User: My target is a DUF3168 domain-containing protein from Streptomyces, possibly just one domain of it.

Target sequence: MNVTDRLIAALEDAGLAVGDGQPRNKDGPLTGRYVVVRPRQVMRGEGSIGDPNGDRQPELQITSVGPSRRAADQVAEVADRVALGPMPAPDGCAWQQAAVYVTGTATTTEPTTDPTAPEAQTWFRVDVYRYYLTPA

Starting minibinder, 63 residues: SRRVRREIRRVRREMRRVKREFDRAAAAPDAGSPASKRRRQELLNEYLDLDDRLYDLLAELAQ

Predicted complex (target, then binder):
């Protein structure tokens, strides 16, 4: 399991509905309260000299979603505690140091395109976390 | 007011009950099952709905 897989599993264990890269899972499209996890685009092999994969500081993006601003922020609070809390290291790795919060966006909305609920809104925010790995 | 304070107590009691159910499900041998994960999602959503209501009640009490 890589760091993305570990974070998804930890978020699910906390009770969040989680999408891997997309707002869907094996049960279909996600609605209501949920998160989507995406790795930020980081160039492999262009990191430090002597690092076999070039990237020991992966950054993961969590999009937290809800039907209101407050709901999206509640989801983000839960996700934040998971992302900065204890979780198993990726296969073949150990944690070099504690995860850190990198950056995020304001909580904002966009109108739904669902014709059966034209007044519905989807609120979301994006938060980015950095992890520090060492080969084990 | 007395009505608002009574409702706050009720909401807090419900939040404690939901959290206990969540913790019980998380500690059970079948916690990794799809059914347990779906149950815990439902419990978290209920808890967050109650938390949102509690926030509004506390704001009303402060008026």
């Amino acid at each position: 399991m890589n760091v993305t897989d570990r974070l998804i599993a930890a978020l699910e264990d906390a009770g969040l509905a989680v999408g891997d890269g997309q707002p869907r899972n094996k049960d279909g499209p996600l609605t209501g309260r949920y998160v989507v996890v995406r790795p930020r685009q980081v160039m492999r092999g262009e990191g430090s000299i002597g690092d076999p994969n070039g990237d020991r500081q992966p950054e993961l993006q969590i999009t937290s979603v809800g039907p209101s601003r407050r709901a999206a922020d509640q989801v983000a609070e839960v996700a934040d505690r998971v992302a900065l809390g204890p979780m198993p290291a990726p296969d073949g790795c150990a944690w070099q140091q504690a995860a850190v919060y990198v950056t995020g966006t304001a909580t904002t909305t966009e109108p739904t395109t669902d014709p059966t609920a034209p007044e519905a809104q989807t609120w979301f925010r994006v938060d980015v976390y950095r992890y520090y790995l060492t080969p084990a | 007011s007395r009505r608002v304070r009574r409702e706050i107590r009720r909401v807090r009691r419900e939040m404690r009950r939901v959290k206990r159910e969540f913790d019980r499900a998380a500690a059970a041998p079948d916690a990794g099952s799809p059914a347990s994960k779906r149950r815990r999602q439902e419990l978290l959503n209920e808890y967050l709905d109650l938390d949102d209501r509690l926030y509004d009640l506390l704001a009303e009490l402060a008026q």

What site does the binder cover?

Expert: It covers the target's helical Asp13 and Ala14, the loop from Gly15 to Ala17, loop residue Arg33, and a helical surface bearing Arg70, Gln74 and Val78. The binder's second helix makes most of the contacts, with Phe22 joining from the first. All structures and binding effects here are model predictions, so experiments might show otherwise.

User: Taking the starting design as the baseline, how does the glutamine 41 to arginine candidate bind?

Expert: It is predicted to bind about as well as the baseline, which stays. On the second helix, Gln41 rests against the target's Gly15 and Ala17, and arginine does likewise. The binder's Arg38 loses its salt bridge to target Asp27, at no apparent net cost.

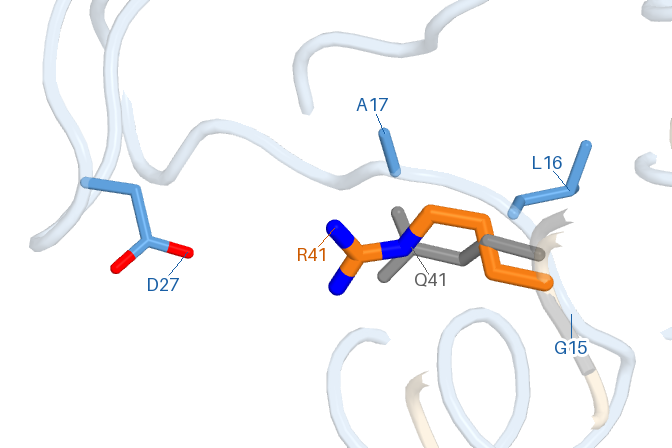
Glutamine 41 (gray) to arginine (orange), with target Gly15, Leu16, Ala17 and Asp27 in blue. Only one of the repeated predictions is pictured each time, with dashes for its possible hydrogen bonds; the description keeps to bonds found in a majority of the models.

User: Is phenylalanine 22 to tryptophan neutral for binding?

Expert: No, it is predicted to be detrimental. Phe22 leans on the target's Ala14, whereas the tryptophan candidate cannot be placed reliably. The larger ring may not fit there, and phenylalanine stays.

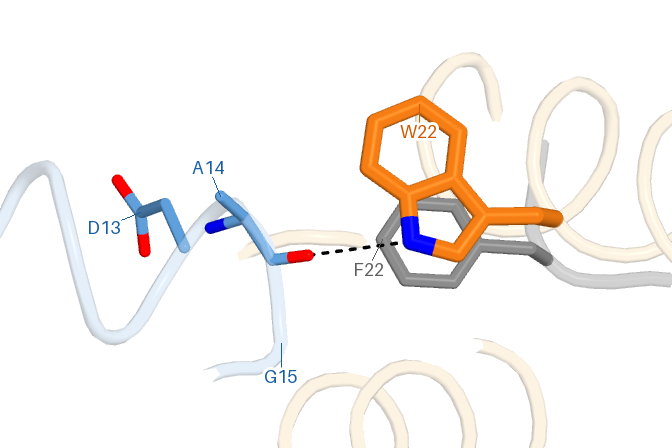
Phenylalanine 22 to tryptophan, beside target Asp13, Ala14 and Gly15.

User: Would you expect leucine 48 to tyrosine to destabilise the complex?

Expert: Yes, the predicted destabilisation is large. Leu48, midway along the second helix, nestles against target Arg33 and Gln74, with a backbone hydrogen bond to the latter. Tyrosine leaves the binding arrangement uncertain, perhaps because its long, rigid ring crowds that space, and is dropped.

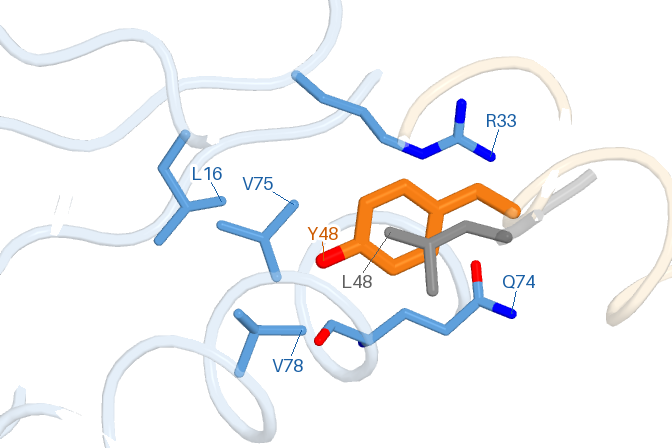
Leucine 48 to tyrosine, overlaid on the baseline pose near target Leu16, Arg33, Gln74 and Val78.

User: Is binding gained or reduced with tyrosine 55 to histidine?

Expert: Gained, in the prediction, so this becomes the baseline. Tyr55, late in the second helix, lies against target Arg70. Histidine keeps that contact and adds a hydrogen bond, which an unprotonated ring nitrogen can accept. Arg70 also gains a salt bridge with the binder's Asp56 and loses one with Asp51, while binder Arg38 lets go of target Asp27. The new bonding around Arg70 plausibly explains the gain.

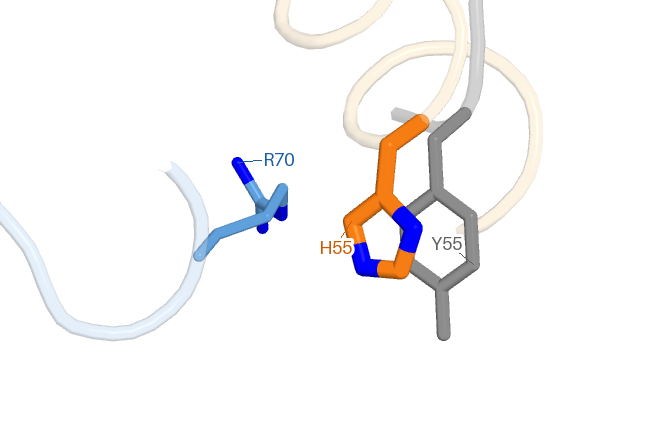
Tyrosine 55 to histidine, beside target Arg70.

User: With leucine 48 to lysine, is binding tightened or loosened?

Expert: Greatly loosened, by the look of the prediction. Leucine's fit against target Arg33 and Gln74 gives way to no dependable arrangement. A positive charge probably sits badly beside Arg33, so leucine remains.

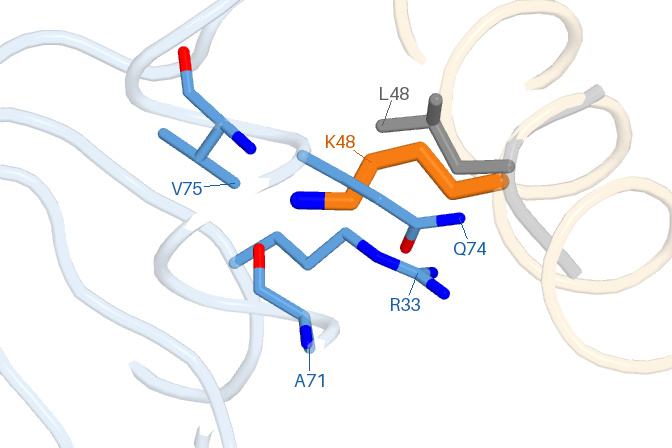
Leucine 48 to lysine, overlaid on the baseline pose near target Arg33, Ala71, Gln74 and Val75.

User: With His55 in place, does glutamine 41 to arginine weaken or strengthen the grip?

Expert: It weakens the predicted grip and is not kept. Either residue meets target Gly15 and Ala17, but farther along, target Arg70 loses its hydrogen bond with the binder's His55 and its packing with Asp52. A previously neutral mutation may now be costly because it disturbs a newly acquired bond.

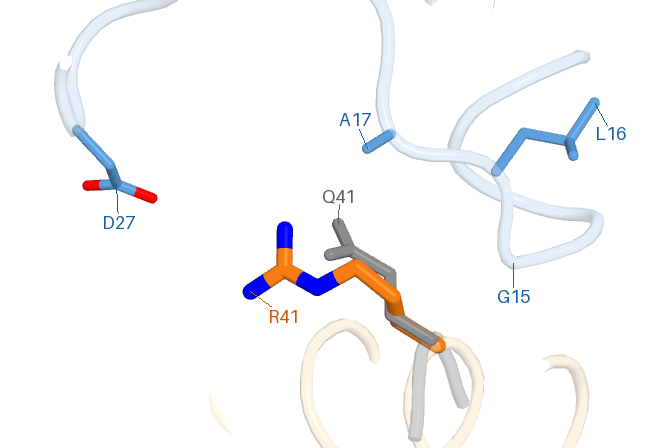
Glutamine 41 to arginine, with target Gly15, Leu16, Ala17 and Asp27.

User: How does the asparagine 45 to glutamine candidate compare with the baseline?

Expert: It is predicted to bind far more weakly. Asn45, on the second helix, only grazes target Arg33, yet lengthening it by one carbon leaves the binder without a reliable placement. So faint a contact doesn't explain the loss. Asparagine stays.

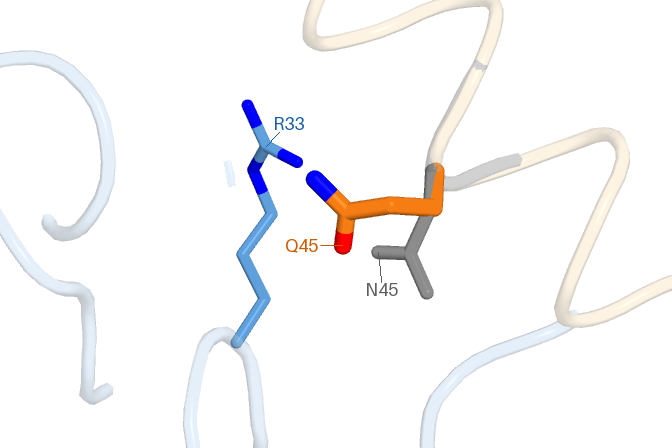
Asparagine 45 to glutamine, overlaid on the baseline pose near target Arg33.

User: Is arginine 40 to lysine a neutral mutation?

Expert: Yes, it is predicted to be about neutral, so the baseline holds. Arg40, early in the second helix, hydrogen-bonds to the backbone of target Asp13. Lysine forms a salt bridge with Asp13 instead, and binder Lys37 gains one with target Glu12. Such pairs may add little where water competes for the charges.

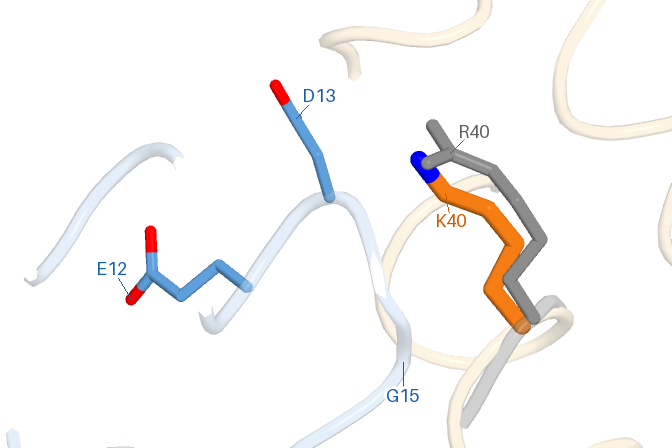
Arginine 40 to lysine, with target Glu12, Asp13 and Gly15.

User: Would phenylalanine 22 to methionine destabilise the complex?

Expert: Yes, the modelled complex is less stable. Phenylalanine's contact with target Ala14 disappears, and methionine finds no lasting partner on the target. A flexible chain probably covers this spot less well than the flat ring, which is retained.

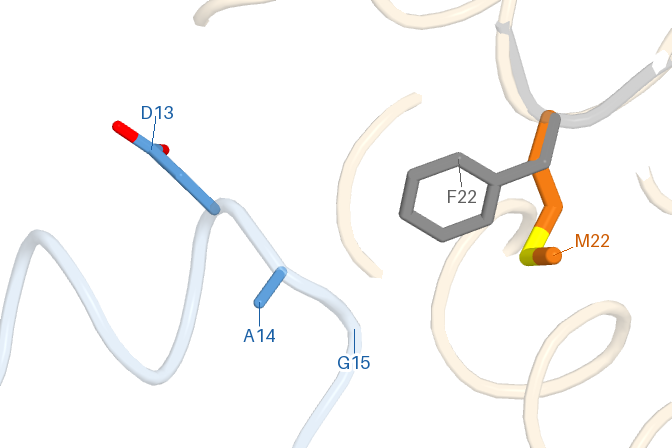
Phenylalanine 22 to methionine, beside target Asp13, Ala14 and Gly15.

User: Is binding gained or reduced with aspartate 56 to glutamate?

Expert: Predicted binding is reduced, so aspartate stays. Asp56, on the second helix, pairs with target Arg70, while the longer glutamate holds no consistent contact. Arg70 also loses its hydrogen bond to binder His55 and its packing with Asp52. New links from binder Asp51 to Arg70, and from Asp52 to target Arg33 and Gln74, apparently fail to compensate.

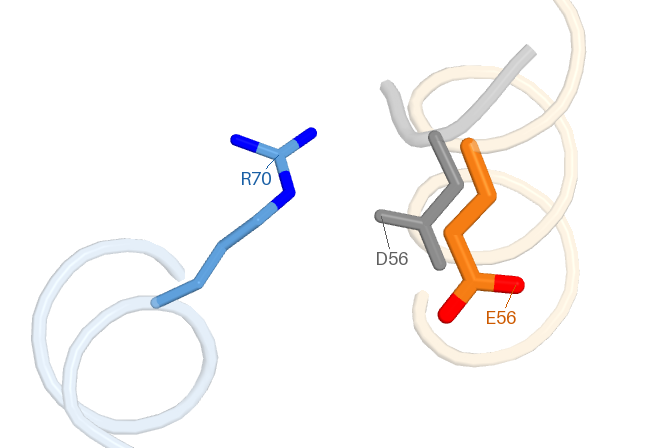
Aspartate 56 to glutamate, beside target Arg70.

User: Does aspartate 49 to tyrosine tighten or loosen binding?

Expert: It sharply loosens modelled binding and is discarded. Asp49, in the middle of the second helix, forms a salt bridge with target Arg33. With tyrosine, no trustworthy complex emerges, plausibly because a bulky neutral ring cannot replace that charge pairing.

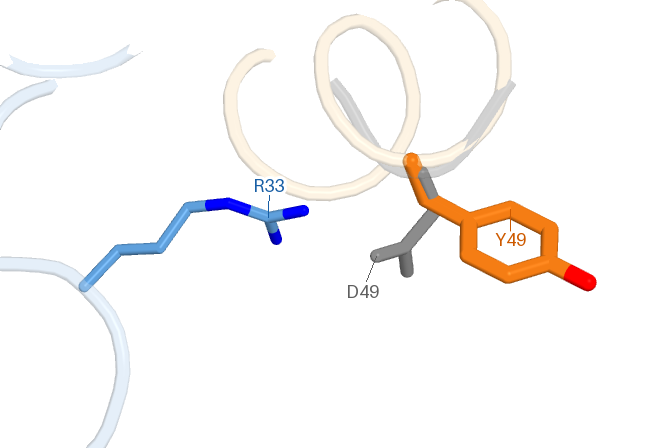
Aspartate 49 to tyrosine, overlaid on the baseline pose near target Arg33.

User: Does aspartate 49 to glutamate weaken or strengthen the grip?

Expert: It greatly weakens the predicted grip. Glutamate keeps the charge, but the salt bridge to target Arg33 dwindles to a glancing contact. The pairing seems to depend on the shorter reach of aspartate, which remains.

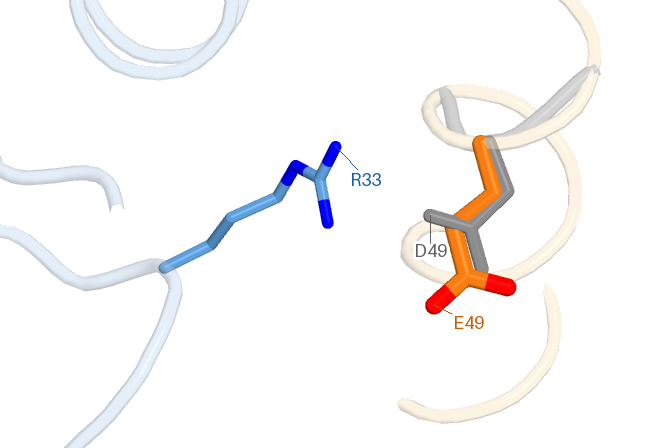
Aspartate 49 to glutamate, beside target Arg33.

User: How does the aspartate 51 to glutamate candidate bind compared with the baseline?

Expert: It is predicted to bind more tightly and becomes the baseline, with His55 carried along. Both acids hydrogen-bond from the second helix to target Gln74, and glutamate also approaches the target's Glu77, a like charge. Extra length might improve the bond's geometry, but the contacts don't clearly explain the gain.

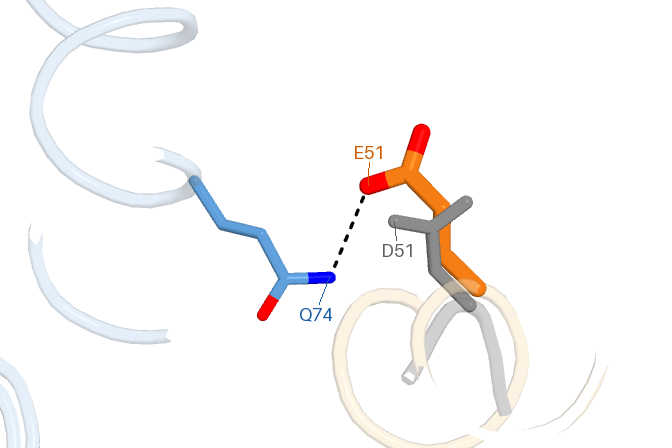
Aspartate 51 to glutamate, beside target Gln74.

User: Is aspartate 52 to leucine neutral as far as binding goes?

Expert: No, it is predicted to be beneficial, and it joins Glu51 and His55 in the baseline. Asp52, on the second helix, forms a salt bridge with target Arg70, whereas leucine lies against both Arg70 and Gln74. The binder's Asp56 loses its bridge to Arg70 too. Covering the carbon-rich stems of these polar target residues may be worth more than both charge pairs.

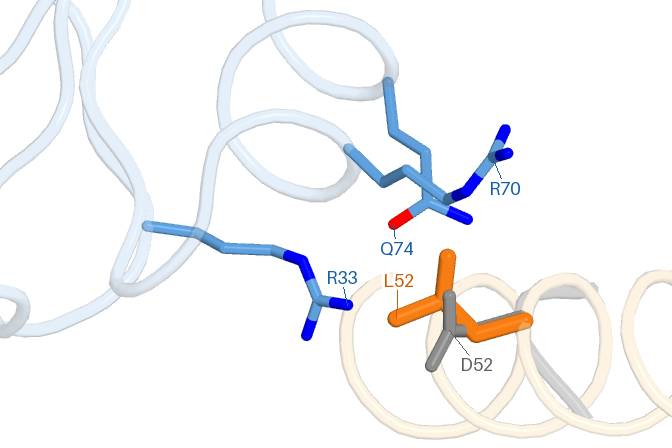
Aspartate 52 to leucine, with target Arg33, Arg70 and Gln74.

User: Would you expect leucine 44 to isoleucine to destabilise the complex?

Expert: Yes, severely, according to the prediction. Leu44 reaches from the second helix to target Gly15, Leu16 and Val78, while the isoleucine candidate has no convincing bound position. Isoleucine is similarly hydrophobic but branches nearer the backbone, which probably spoils the fit. Leucine stays.

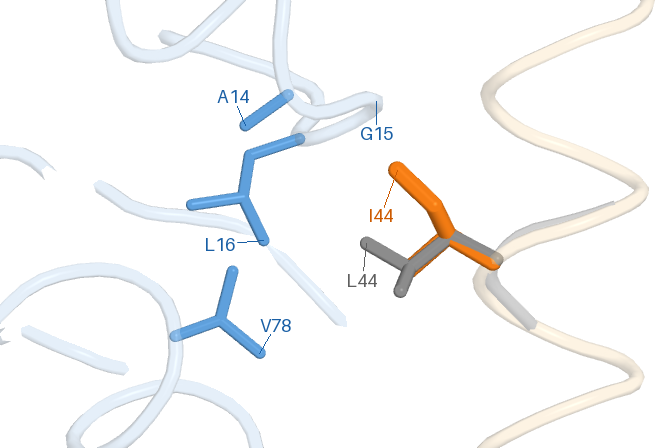
Leucine 44 to isoleucine, overlaid on the baseline pose near target Ala14, Gly15, Leu16 and Val78.

User: Is binding gained or reduced with leucine 48 to histidine?

Expert: Computed binding is much reduced, so the baseline stands. Leucine sits against target Arg33 and Gln74, but with histidine the docking becomes uncertain. Like tyrosine and lysine, it presumably lacks the compact, nonpolar shape that suits this spot.

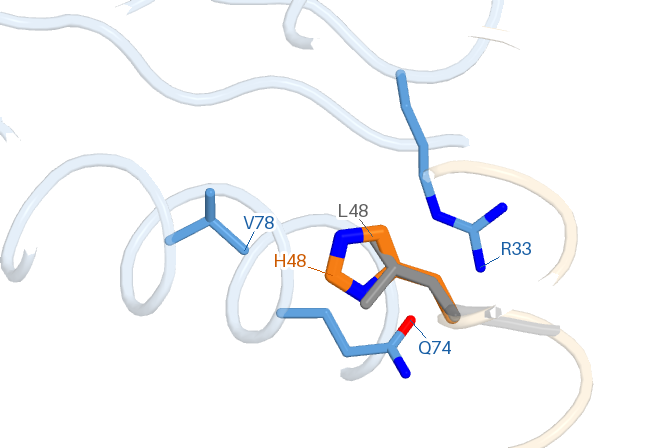
Leucine 48 to histidine, overlaid on the baseline pose near target Arg33, Gln74 and Val78.

User: With histidine 55 to tyrosine, is binding tightened or loosened?

Expert: Seemingly neither, as modelled, and histidine stays. His55 touches and hydrogen-bonds to target Arg70, which tyrosine merely brushes. However, the binder's Asp56 regains its salt bridge to Arg70, possibly offsetting the loss. Histidine's earlier advantage appears to depend on its neighbours.

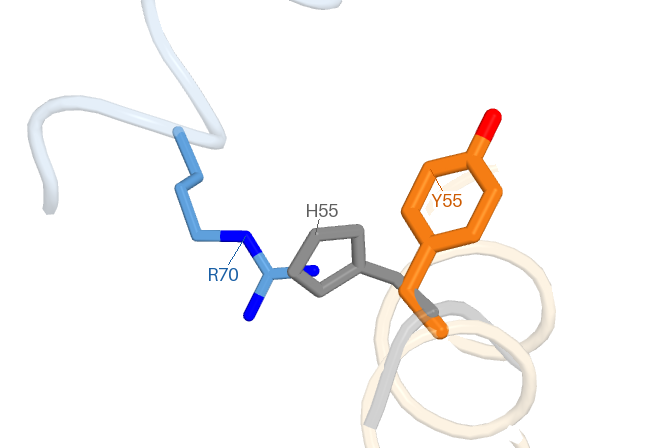
Histidine 55 to tyrosine, beside target Arg70.

User: Which design comes out best overall?

Expert: The one combining tyrosine 55 to histidine, aspartate 51 to glutamate and aspartate 52 to leucine. It is predicted to bind far better than the start, and its interface is confidently modelled.

Final sequence: SRRVRREIRRVRREMRRVKREFDRAAAAPDAGSPASKRRRQELLNEYLDLELRLHDLLAELAQ

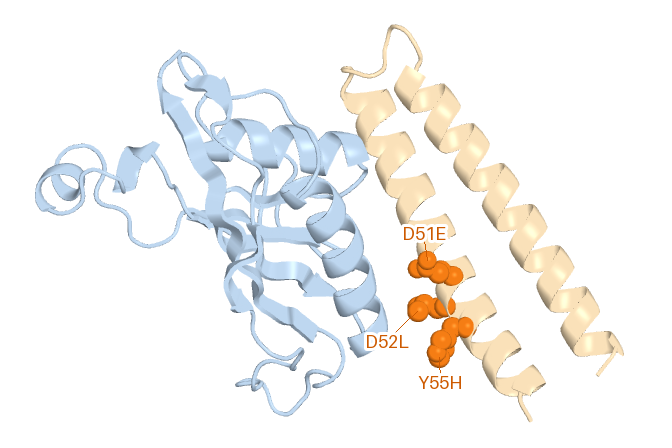
The whole final complex, with the target pale blue, the binder pale orange and the mutated side chains as orange spheres.

User: What does this target want from a binder?

Expert: The predictions favor a helix with a closely fitted centre: Leu44 against target Gly15, Leu16 and Val78, Leu48 against target Arg33 and Gln74, and the short acid Asp49 paired with Arg33. They also prefer asparagine to glutamine at binder position 45, and phenylalanine to tryptophan or methionine at position 22, over target Ala14.

The predicted gains come opposite the target's Arg70 and Gln74. There the binder does best with the longer acid at 51, a nonpolar leucine at 52 and a hydrogen-bonding histidine at 55, although tyrosine does about as well once the other two are present. Binder position 40 accepts either arginine or lysine near target Asp13.

The predictions argue against polar rings or a positive charge at 48, and against Arg41 or Glu56 in the binder where they disturb the contacts with target Arg70. They also warn against assuming that similar residues are interchangeable, since a shifted branch at 44 or one extra carbon at 45 or 49 brings a large loss in modelled binding.